# Side-chain replacements in a minibinder against a peptidase A2 domain protein

The target was a peptidase A2 domain-containing protein from unclassified Euryarchaeota.

Target sequence: MGKVYTRVRVEGPRGSVELDRVLVDTGATHSMIERGIADDLGIQPERRMQFAVVGGTIEFPVGLALLEIEDRRFRLPVVLGDHNLIGLTTLETLGFGVDSVRKRLVPVRGILFPALHRESTPAAV

Starting binder: MESIYLIDYLIRQLAKGRELSVEEVYYIMEAFSREELEEVLNFLERRAKSAGDREFYYALIFIEFIKYLLKNR

In silico complex, binder last:
Amino acid sequence: MGKVYTRVRVEGPRGSVELDRVLVDTGATHSMIERGIADDLGIQPERRMQFAVVGGTIEFPVGLALLEIEDRRFRLPVVLGDHNLIGLTTLETLGFGVDSVRKRLVPVRGILFPALHRESTPAAV
Amino acid sequence: MESIYLIDYLIRQLAKGRELSVEEVYYIMEAFSREELEEVLNFLERRAKSAGDREFYYALIFIEFIKYLLKNR
């Protein structure tokens, strides 16, 4: 069974970048953006979060980034870490399910659907 | 006051793994007055400062959501 990847645009105060092939991991609660990318975009930590591990804790900075997948975007908390991934809360907020057979994201109603995905008139007719 | 209680309850439940329903989102959008949204935003900003790590994450999501609603009224 292969992995699912997506293109994601990440925007911070200093600019934006397109990441062409980011792993989608529904087993991860939080999306992660590489620290170097976040630094380049001016994304500052809002807070550091600690996670329990065997023998102590580890700390991850958390910042806010504007994340866009396809035509859906929202400013979301992201862990500033060692690699890029799209986690469950981003999928739920932007409104994407995972098609494991076709190895792609499919649009669904997100948890903020009434606010973020208002029905609109189709542009092409 | 009941708006703040609901939001705090939802943050606690989401941190435990509960899903947020579409009906709950509609209620926040439609039943909260502008004044209630402002009260909730002020509450959320204080709540985030004292929140445990899991609740902090969801508090940030709600902060951005309430800001979005206030901007679009």

Every structure and binding effect I describe came from computer prediction, and none was measured.

## Tyr26Phe and Glu64Asp

In the starting binder, Tyr26 on the second helix rested against the target's Pro114, while Glu64 on the fourth lay against its Leu64, Phe74 and Arg75. I'd call Tyr26Phe with Glu64Asp a loser for predicted binding. No reliable pose emerged. Either the missing hydroxyl or the shorter acid could have been responsible.

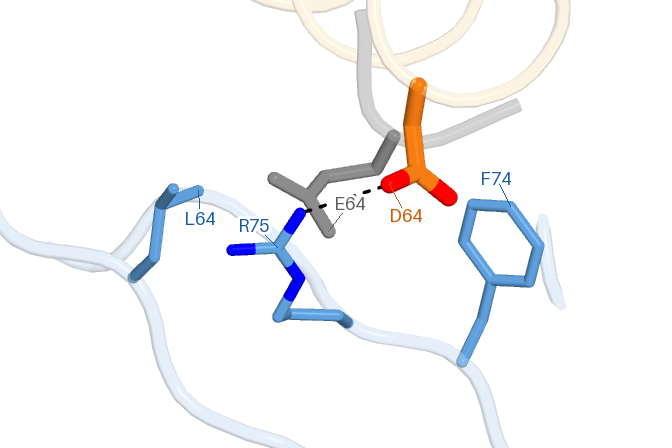
Glu64Asp, with the old side chain gray, the new one orange, and the target's Leu64, Phe74 and Arg75 blue. In every panel, a dashed line is a polar contact in that particular model; only those that persist from model to model count as bonds in the text.

## Leu60Met

The binder's Leu60, also on the fourth helix, touched the target's Pro77. With Leu60Met, predicted binding was comparable. Methionine kept that contact and reached the target's Leu64 too, so either nonpolar side chain seemed to serve. The starting design remained the running best.

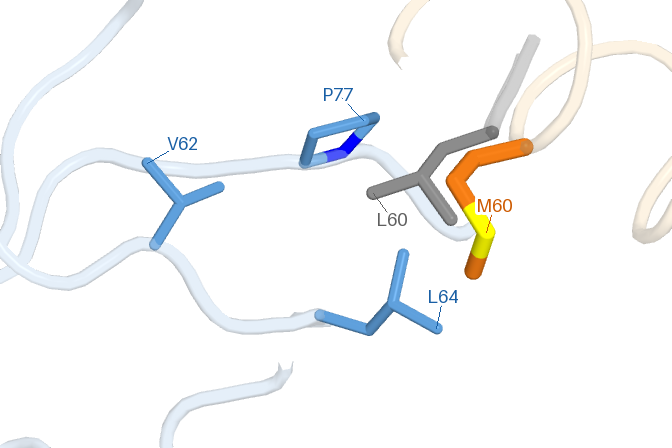
Leu60Met beside the target's Val62, Leu64 and Pro77.

## Ile61Lys

Next door, the binder's Ile61 leaned on the same proline. The model suggested that Ile61Lys left affinity far lower than before, and it could not place the binder with confidence. Lysine probably brought a charge to a nonpolar surface that could not compensate for the water it displaced.

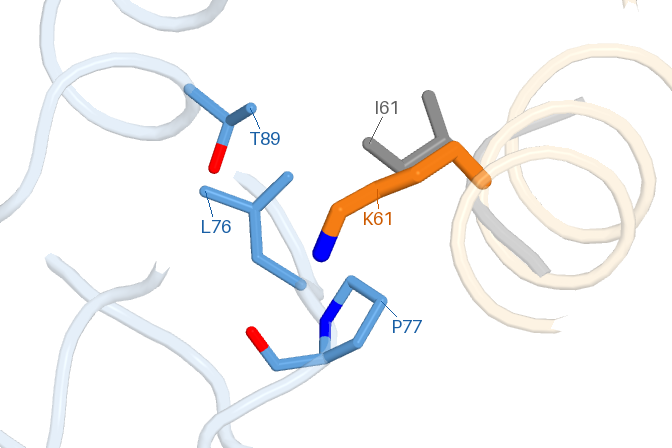
Ile61Lys overlaid on the earlier pose, near the target's Leu76, Pro77 and Thr89.

## Val25Phe and Tyr57Asp

The binder's Val25 touched the target's Leu112 and Pro114. Its Tyr57 lay against the target's His30, Pro77 and Thr89, hydrogen-bonding to the threonine. I'd call Val25Phe with Tyr57Asp a heavy loser in the prediction. The pose became uncertain. Trading a broad ring for a small acid likely removed packing, though the bulky phenylalanine might also have crowded its site.

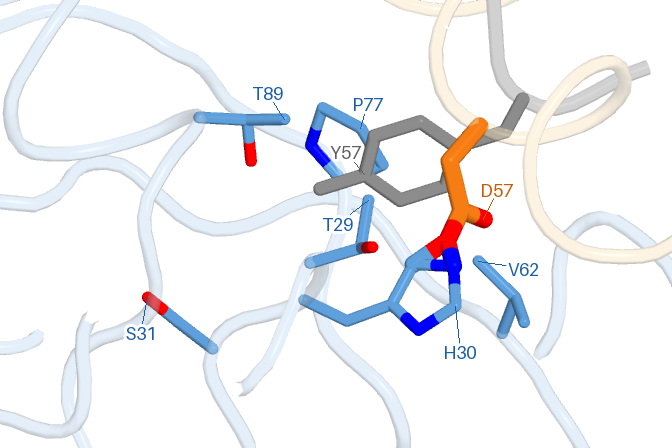
Tyr57Asp among the target's His30, Pro77 and Thr89.

## Glu64Leu and Leu69His

The binder's Glu64 sat by the target's Leu64, Phe74 and Arg75, while its Leu69 only grazed the target's Ala115. With Glu64Leu and Leu69His, binding was expected to be much poorer. No dependable arrangement appeared, and I couldn't tell whether leucine fitted badly or histidine unsettled the helix end.

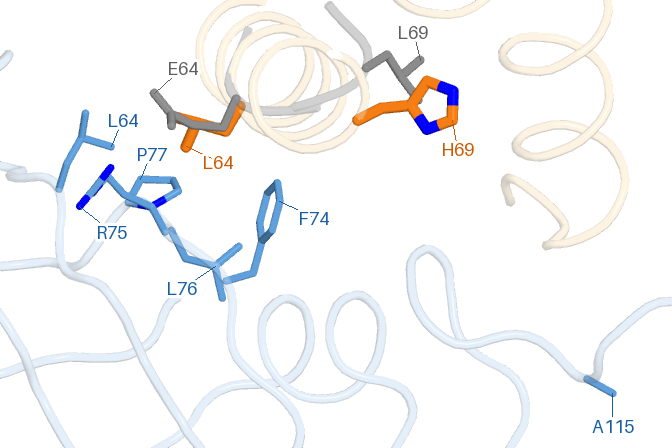
Glu64Leu and Leu69His with the target's Leu64, Phe74, Arg75 and Ala115.

## Val25Lys and Asp53Thr

This mutant paired the binder's Val25, by the target's Leu112 and Pro114, with its Asp53. That aspartate formed a salt bridge with the target's Arg47, touched Met49 and hydrogen-bonded to the Gln50 backbone. The model suggested that Val25Lys with Asp53Thr lowered affinity. It found no convincing pose. Threonine could not supply the salt bridge, and lysine put charge by a greasy patch; either might have mattered.

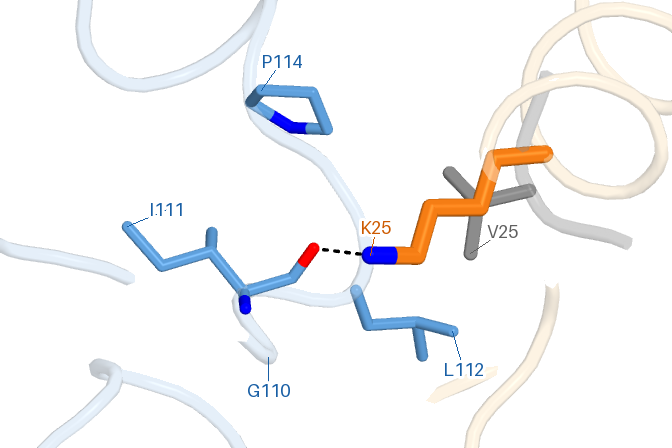
Val25Lys near the target's Ile111, Leu112 and Pro114.

## Tyr57Arg and Phe65Ile

Two binder rings changed here: Tyr57, against the target's His30, Pro77 and Thr89, and Phe65, against its Leu112 and Ala115. I'd call Tyr57Arg with Phe65Ile a major loser for modelled binding. The binder had no clear placement, perhaps because neither replacement offered a flat aromatic face.

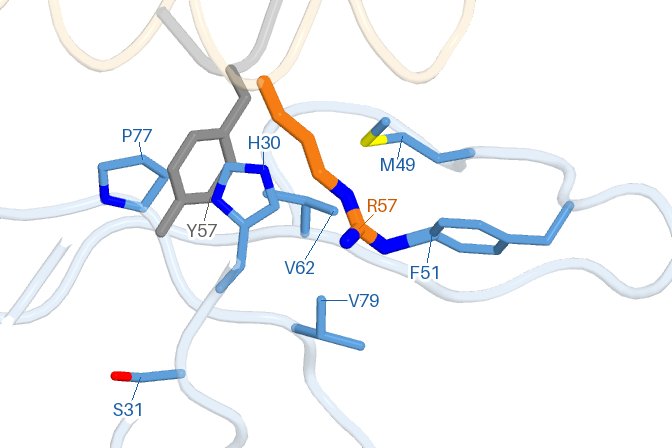
Tyr57Arg among the target's His30, Met49, Val62 and Pro77.

## Phe56Pro and Tyr68Phe

The binder's Phe56 covered the target's Arg47 and Met49. Its Tyr68 touched the target's Phe74, Ala115 and Leu116, with a hydrogen bond to the Ala115 backbone. Given Phe56Pro and Tyr68Phe, binding was likely to be far poorer. The pose was unresolved. I suspected proline, which lacks the amide hydrogen a helix uses, but the tyrosine hydroxyl was gone too.

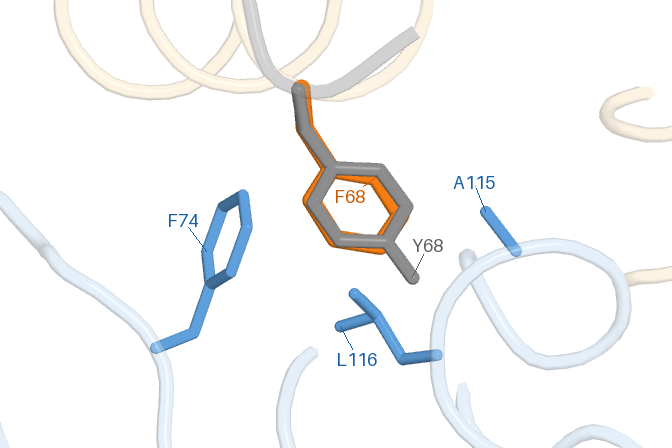
Tyr68Phe overlaid on the earlier pose, by the target's Phe74, Ala115 and Leu116.

## Glu64Val

Here the binder's Glu64, against the target's Leu64, Phe74 and Arg75, changed alone. The model suggested that Glu64Val left affinity far higher, making this the running best.

Valine touched the same three residues, but the pose shifted. The binder's Val22 gained packing and a backbone hydrogen bond with the target's Glu92, and its Tyr26 hydrogen-bonded to the target's Thr93. The binder's Val25 and Tyr26 left the target's Pro114, and Val25 also left Leu112. I inferred that the benefit may have come from this reseating more than from valine's own contacts.

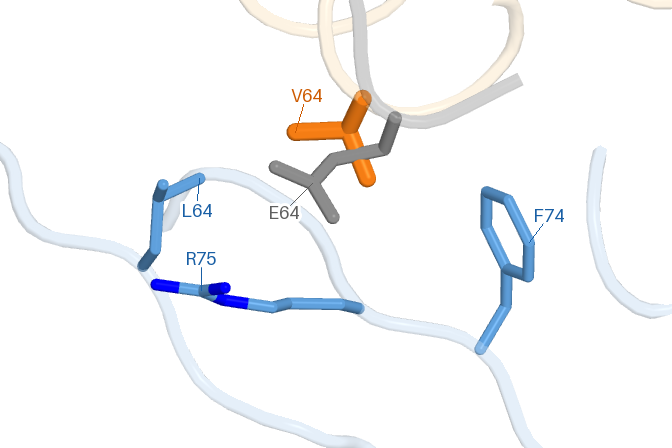
Glu64Val against the target's Leu64, Phe74 and Arg75.

## Tyr57Trp

In the running best, the binder's Tyr57 touched the target's Thr29, His30, Met49, Pro77 and Thr89, still hydrogen-bonding to the last. I'd call Tyr57Trp a big loser for predicted binding. No trustworthy pose remained. The larger ring apparently was not accommodated with these neighbors around it.

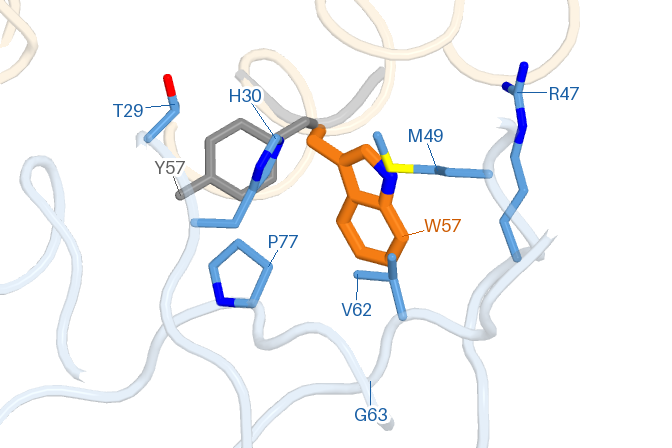
Tyr57Trp overlaid on the earlier pose, near the target's Thr29, His30, Met49 and Pro77.

## Ala51Gly and Tyr57Trp

This mutant changed the same tyrosine along with the binder's loop residue Ala51, whose backbone hydrogen-bonded to the target's Arg47. With Ala51Gly and Tyr57Trp, predicted binding was much poorer.

The binder adopted a different pose. Glycine formed a backbone-to-backbone hydrogen bond with the target's Gln50. Tryptophan reached the target's Phe51, Val62 and Val79, but lost Met49 and the hydrogen bond to Thr89. Broad packing apparently wasn't enough.

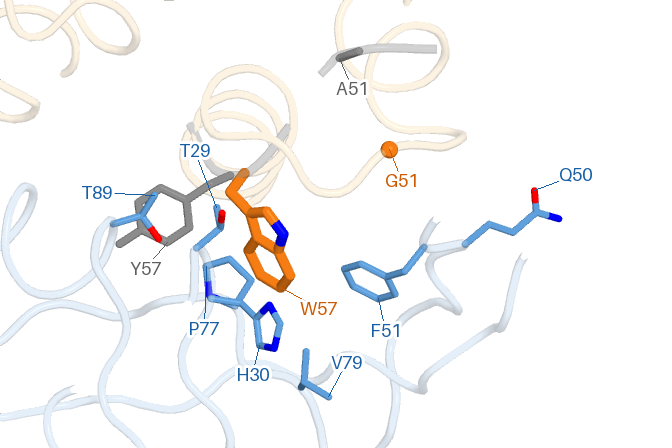
Tyr57Trp and Ala51Gly, with the old binder overlaid on the new pose, near the target's His30, Gln50, Phe51 and Thr89.

## Arg54Glu

The binder's Arg54, early in the fourth helix, had no lasting contact with the target. The model suggested that Arg54Glu left affinity far lower. The pose was no longer dependable, and the contacts offered no explanation.

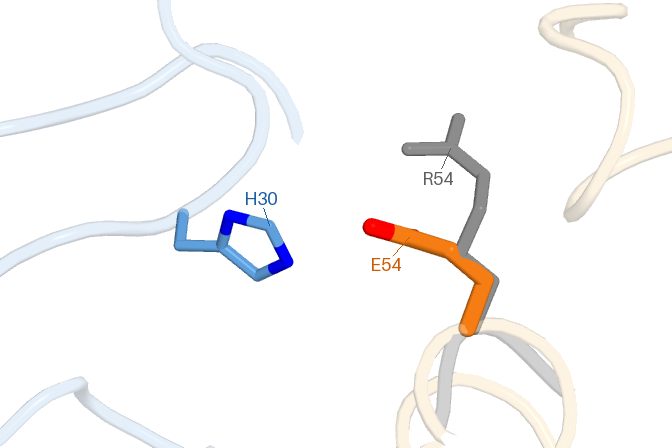
Arg54Glu overlaid on the earlier pose, near the target's His30.

## Arg54Glu and Tyr57Trp

Now the binder's unengaged Arg54 changed together with Tyr57, the ring between the target's His30, Met49, Pro77 and Thr89. I'd call Arg54Glu with Tyr57Trp a big winner for predicted binding, and it became the running best.

Glutamate hydrogen-bonded to the target's His30. Tryptophan kept the bond to the target's Thr89, left Thr29 and spread onto Val62, Val78 and Val79. The binder's Phe56 also gained the target's Glu46 and Val62, and its Tyr58 reached Thr89, though its Tyr26 lost Leu112. Remember that each replacement alone had fared far worse. Perhaps the bond to histidine held only when tryptophan was present, and in turn helped seat the larger ring.

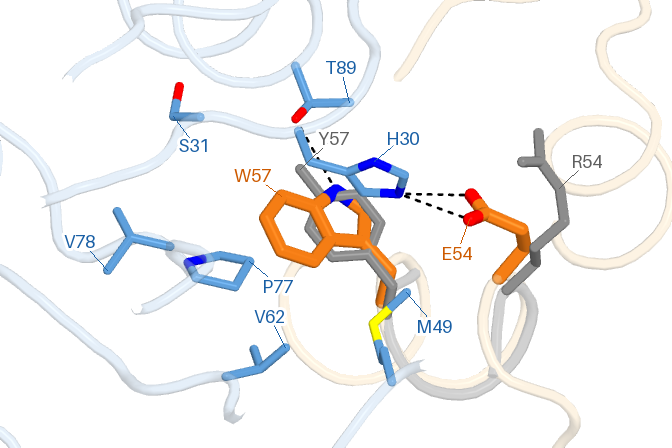
Tyr57Trp and Arg54Glu with the target's His30, Met49, Val62, Pro77 and Thr89.

## Trp57Phe and Tyr68His

The binder's Trp57 now occupied that broad site, and its Tyr68 touched the target's Phe74 and Leu112. With Trp57Phe and Tyr68His, binding was expected to be far poorer.

Phenylalanine lost the target's three valines and, having no donor, the hydrogen bond to Thr89. Histidine kept only Phe74. Elsewhere, the binder's Phe56 left the target's Val62, and its Glu23 and Phe65 lost contacts with the target's Ile111. I suspected mainly the smaller ring at 57, though it was not tested alone.

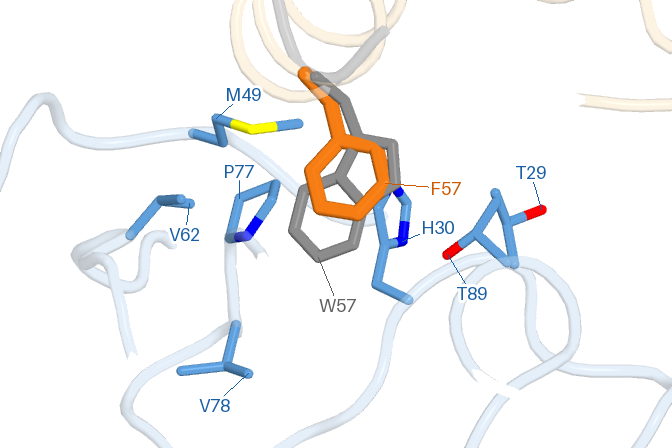
Trp57Phe among the target's His30, Val62, Pro77, Val78 and Thr89.

## Tyr27Asp and Phe65Glu

The binder's Tyr27 lay against the target's Ile111 and hydrogen-bonded to its backbone, while the binder's Phe65 covered Ile111 and Leu112. The model suggested that Tyr27Asp with Phe65Glu cut affinity sharply. No credible pose was found. Two acids were probably poor partners for this greasy loop.

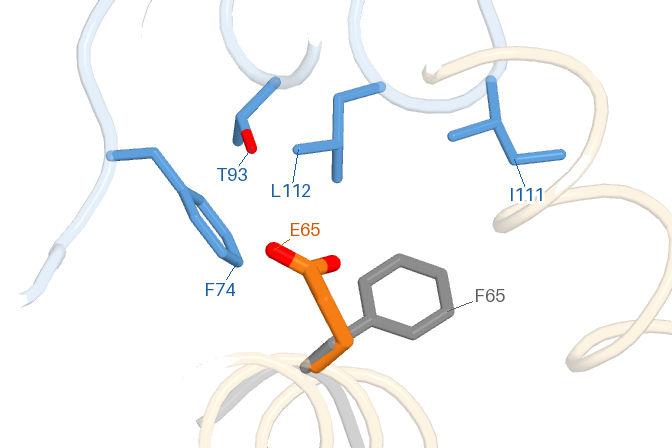
Phe65Glu overlaid on the earlier pose, near the target's Phe74, Ile111 and Leu112.

## Glu23Thr and Val64Glu

The binder's Glu23 touched the target's Gly110 and hydrogen-bonded to the Ile111 backbone. Its Val64 sat against the target's Leu64, Phe74 and Arg75. I'd call Glu23Thr with Val64Glu a winner for modelled binding, and it took over as the running best.

Threonine hydrogen-bonded to the backbone of the target's Glu92, while the restored glutamate touched the target's Leu64 and Arg75. The new bond may have secured the second helix, making valine dispensable, but neither replacement was isolated here.

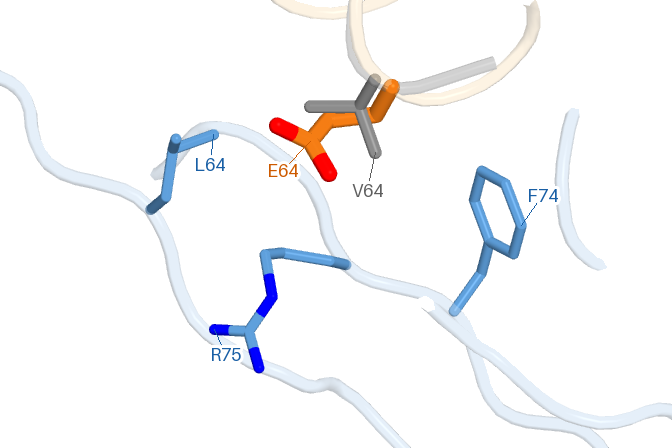
Val64Glu beside the target's Leu64, Phe74 and Arg75.

## Glu54Asp and Glu64Asp

The binder's Glu54 hydrogen-bonded to the target's His30, and its Glu64 lay along the target's Leu64 and Arg75. With Glu54Asp and Glu64Asp, predicted binding was far poorer.

Asp54 merely brushed the target's Met49, and Asp64 touched only Phe74. The binder gained contacts with the target's Leu112 and Leu116, but lost packing on Glu92 and Val62 and the bond to Thr93. Both charges were preserved, so reach was the likelier problem.

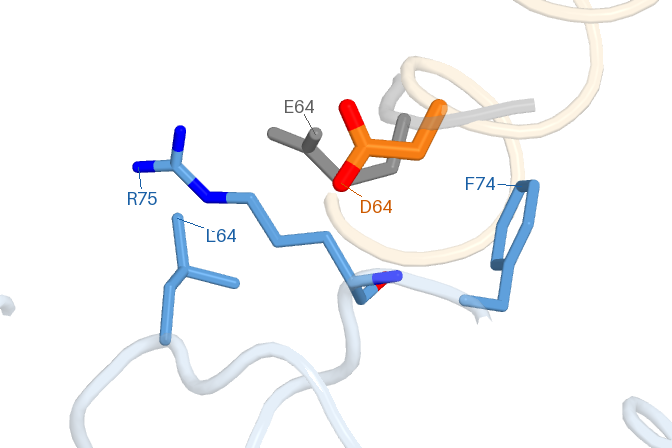
Glu64Asp near the target's Leu64, Phe74 and Arg75.

## Lys49Glu and Glu64Ala

The binder's Lys49, on the third helix, scarcely met the target's Arg47, while its Glu64 touched the target's Leu64 and Arg75. The model suggested that Lys49Glu with Glu64Ala left affinity much lower.

The new glutamate stayed marginal, forming no salt bridge. Alanine touched only the target's Phe74, and the binder's Phe56 slipped off the target's Val62. Alanine may have been too small, though the charge reversal could have contributed.

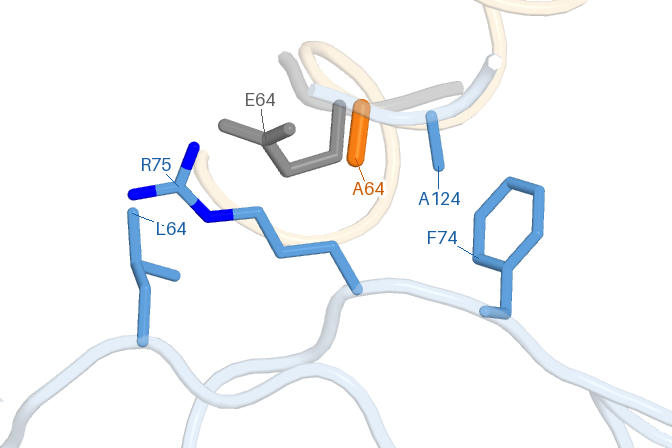
Glu64Ala near the target's Leu64, Phe74 and Arg75.

## Ser50Thr and Tyr68His

The binder's Ser50 skimmed the target's Arg47, and its Tyr68 rested on the target's Phe74 and Leu112. I'd call Ser50Thr with Tyr68His neutral for predicted binding, so the running best stood.

Threonine remained peripheral, and histidine kept only Phe74. The binder's Ser21, Thr23 and Tyr27 picked up the target's Glu92, Gly110 and Arg109, respectively, while its Val22 left Glu92 and its Tyr26 left Thr93. These exchanges may have balanced out. Histidine's tolerance here strengthened my earlier suspicion of Trp57Phe.

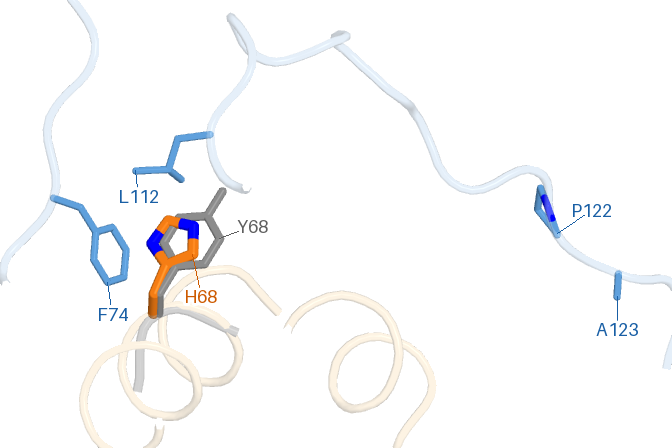
Tyr68His near the target's Phe74 and Leu112.

## What the predictions favored

The best design overall carried Glu23Thr, Arg54Glu and Tyr57Trp, with position 64 back at glutamate. It had a confidently modelled interface and was predicted to bind far better than the start.

Final binder: MESIYLIDYLIRQLAKGRELSVTEVYYIMEAFSREELEEVLNFLERRAKSAGDEEFWYALIFIEFIKYLLKNR

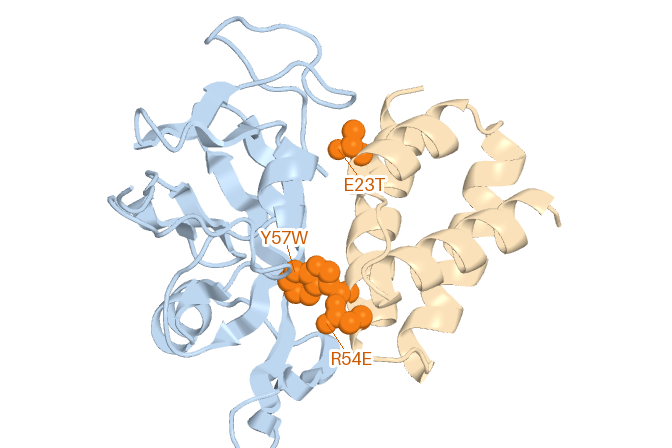
The final complex, with the target pale blue, the binder pale orange, and side chains differing from the start as orange spheres.

The predictions favored a binder anchored by its fourth helix. Trp57 covered the target's Met49, Val62 and Pro77 to Val79 and hydrogen-bonded to Thr89, but it helped only alongside Glu54, which reached the target's His30. Nearby, the favored designs kept an acid at 53 for the target's Arg47, an aromatic ring at 56, and nonpolar side chains at 60 and 61 over the target's Pro77.

Binder position 64 took valine or glutamate depending on context, and 68 tolerated a smaller ring. Rings at 26, 27 and 65 covered the target's Ile111 and Leu112 loop, while Val22, Thr23 and Tyr26 supplied hydrogen bonds to the target's Glu92 and Thr93.

The predictions argued against lysine at binder position 61 and against splitting the pair at 54 and 57. With less certainty, since these came in double mutants, they also disfavored charges at 25, 27, 57 or 65, proline at 56, and shortened acids at 54 and 64.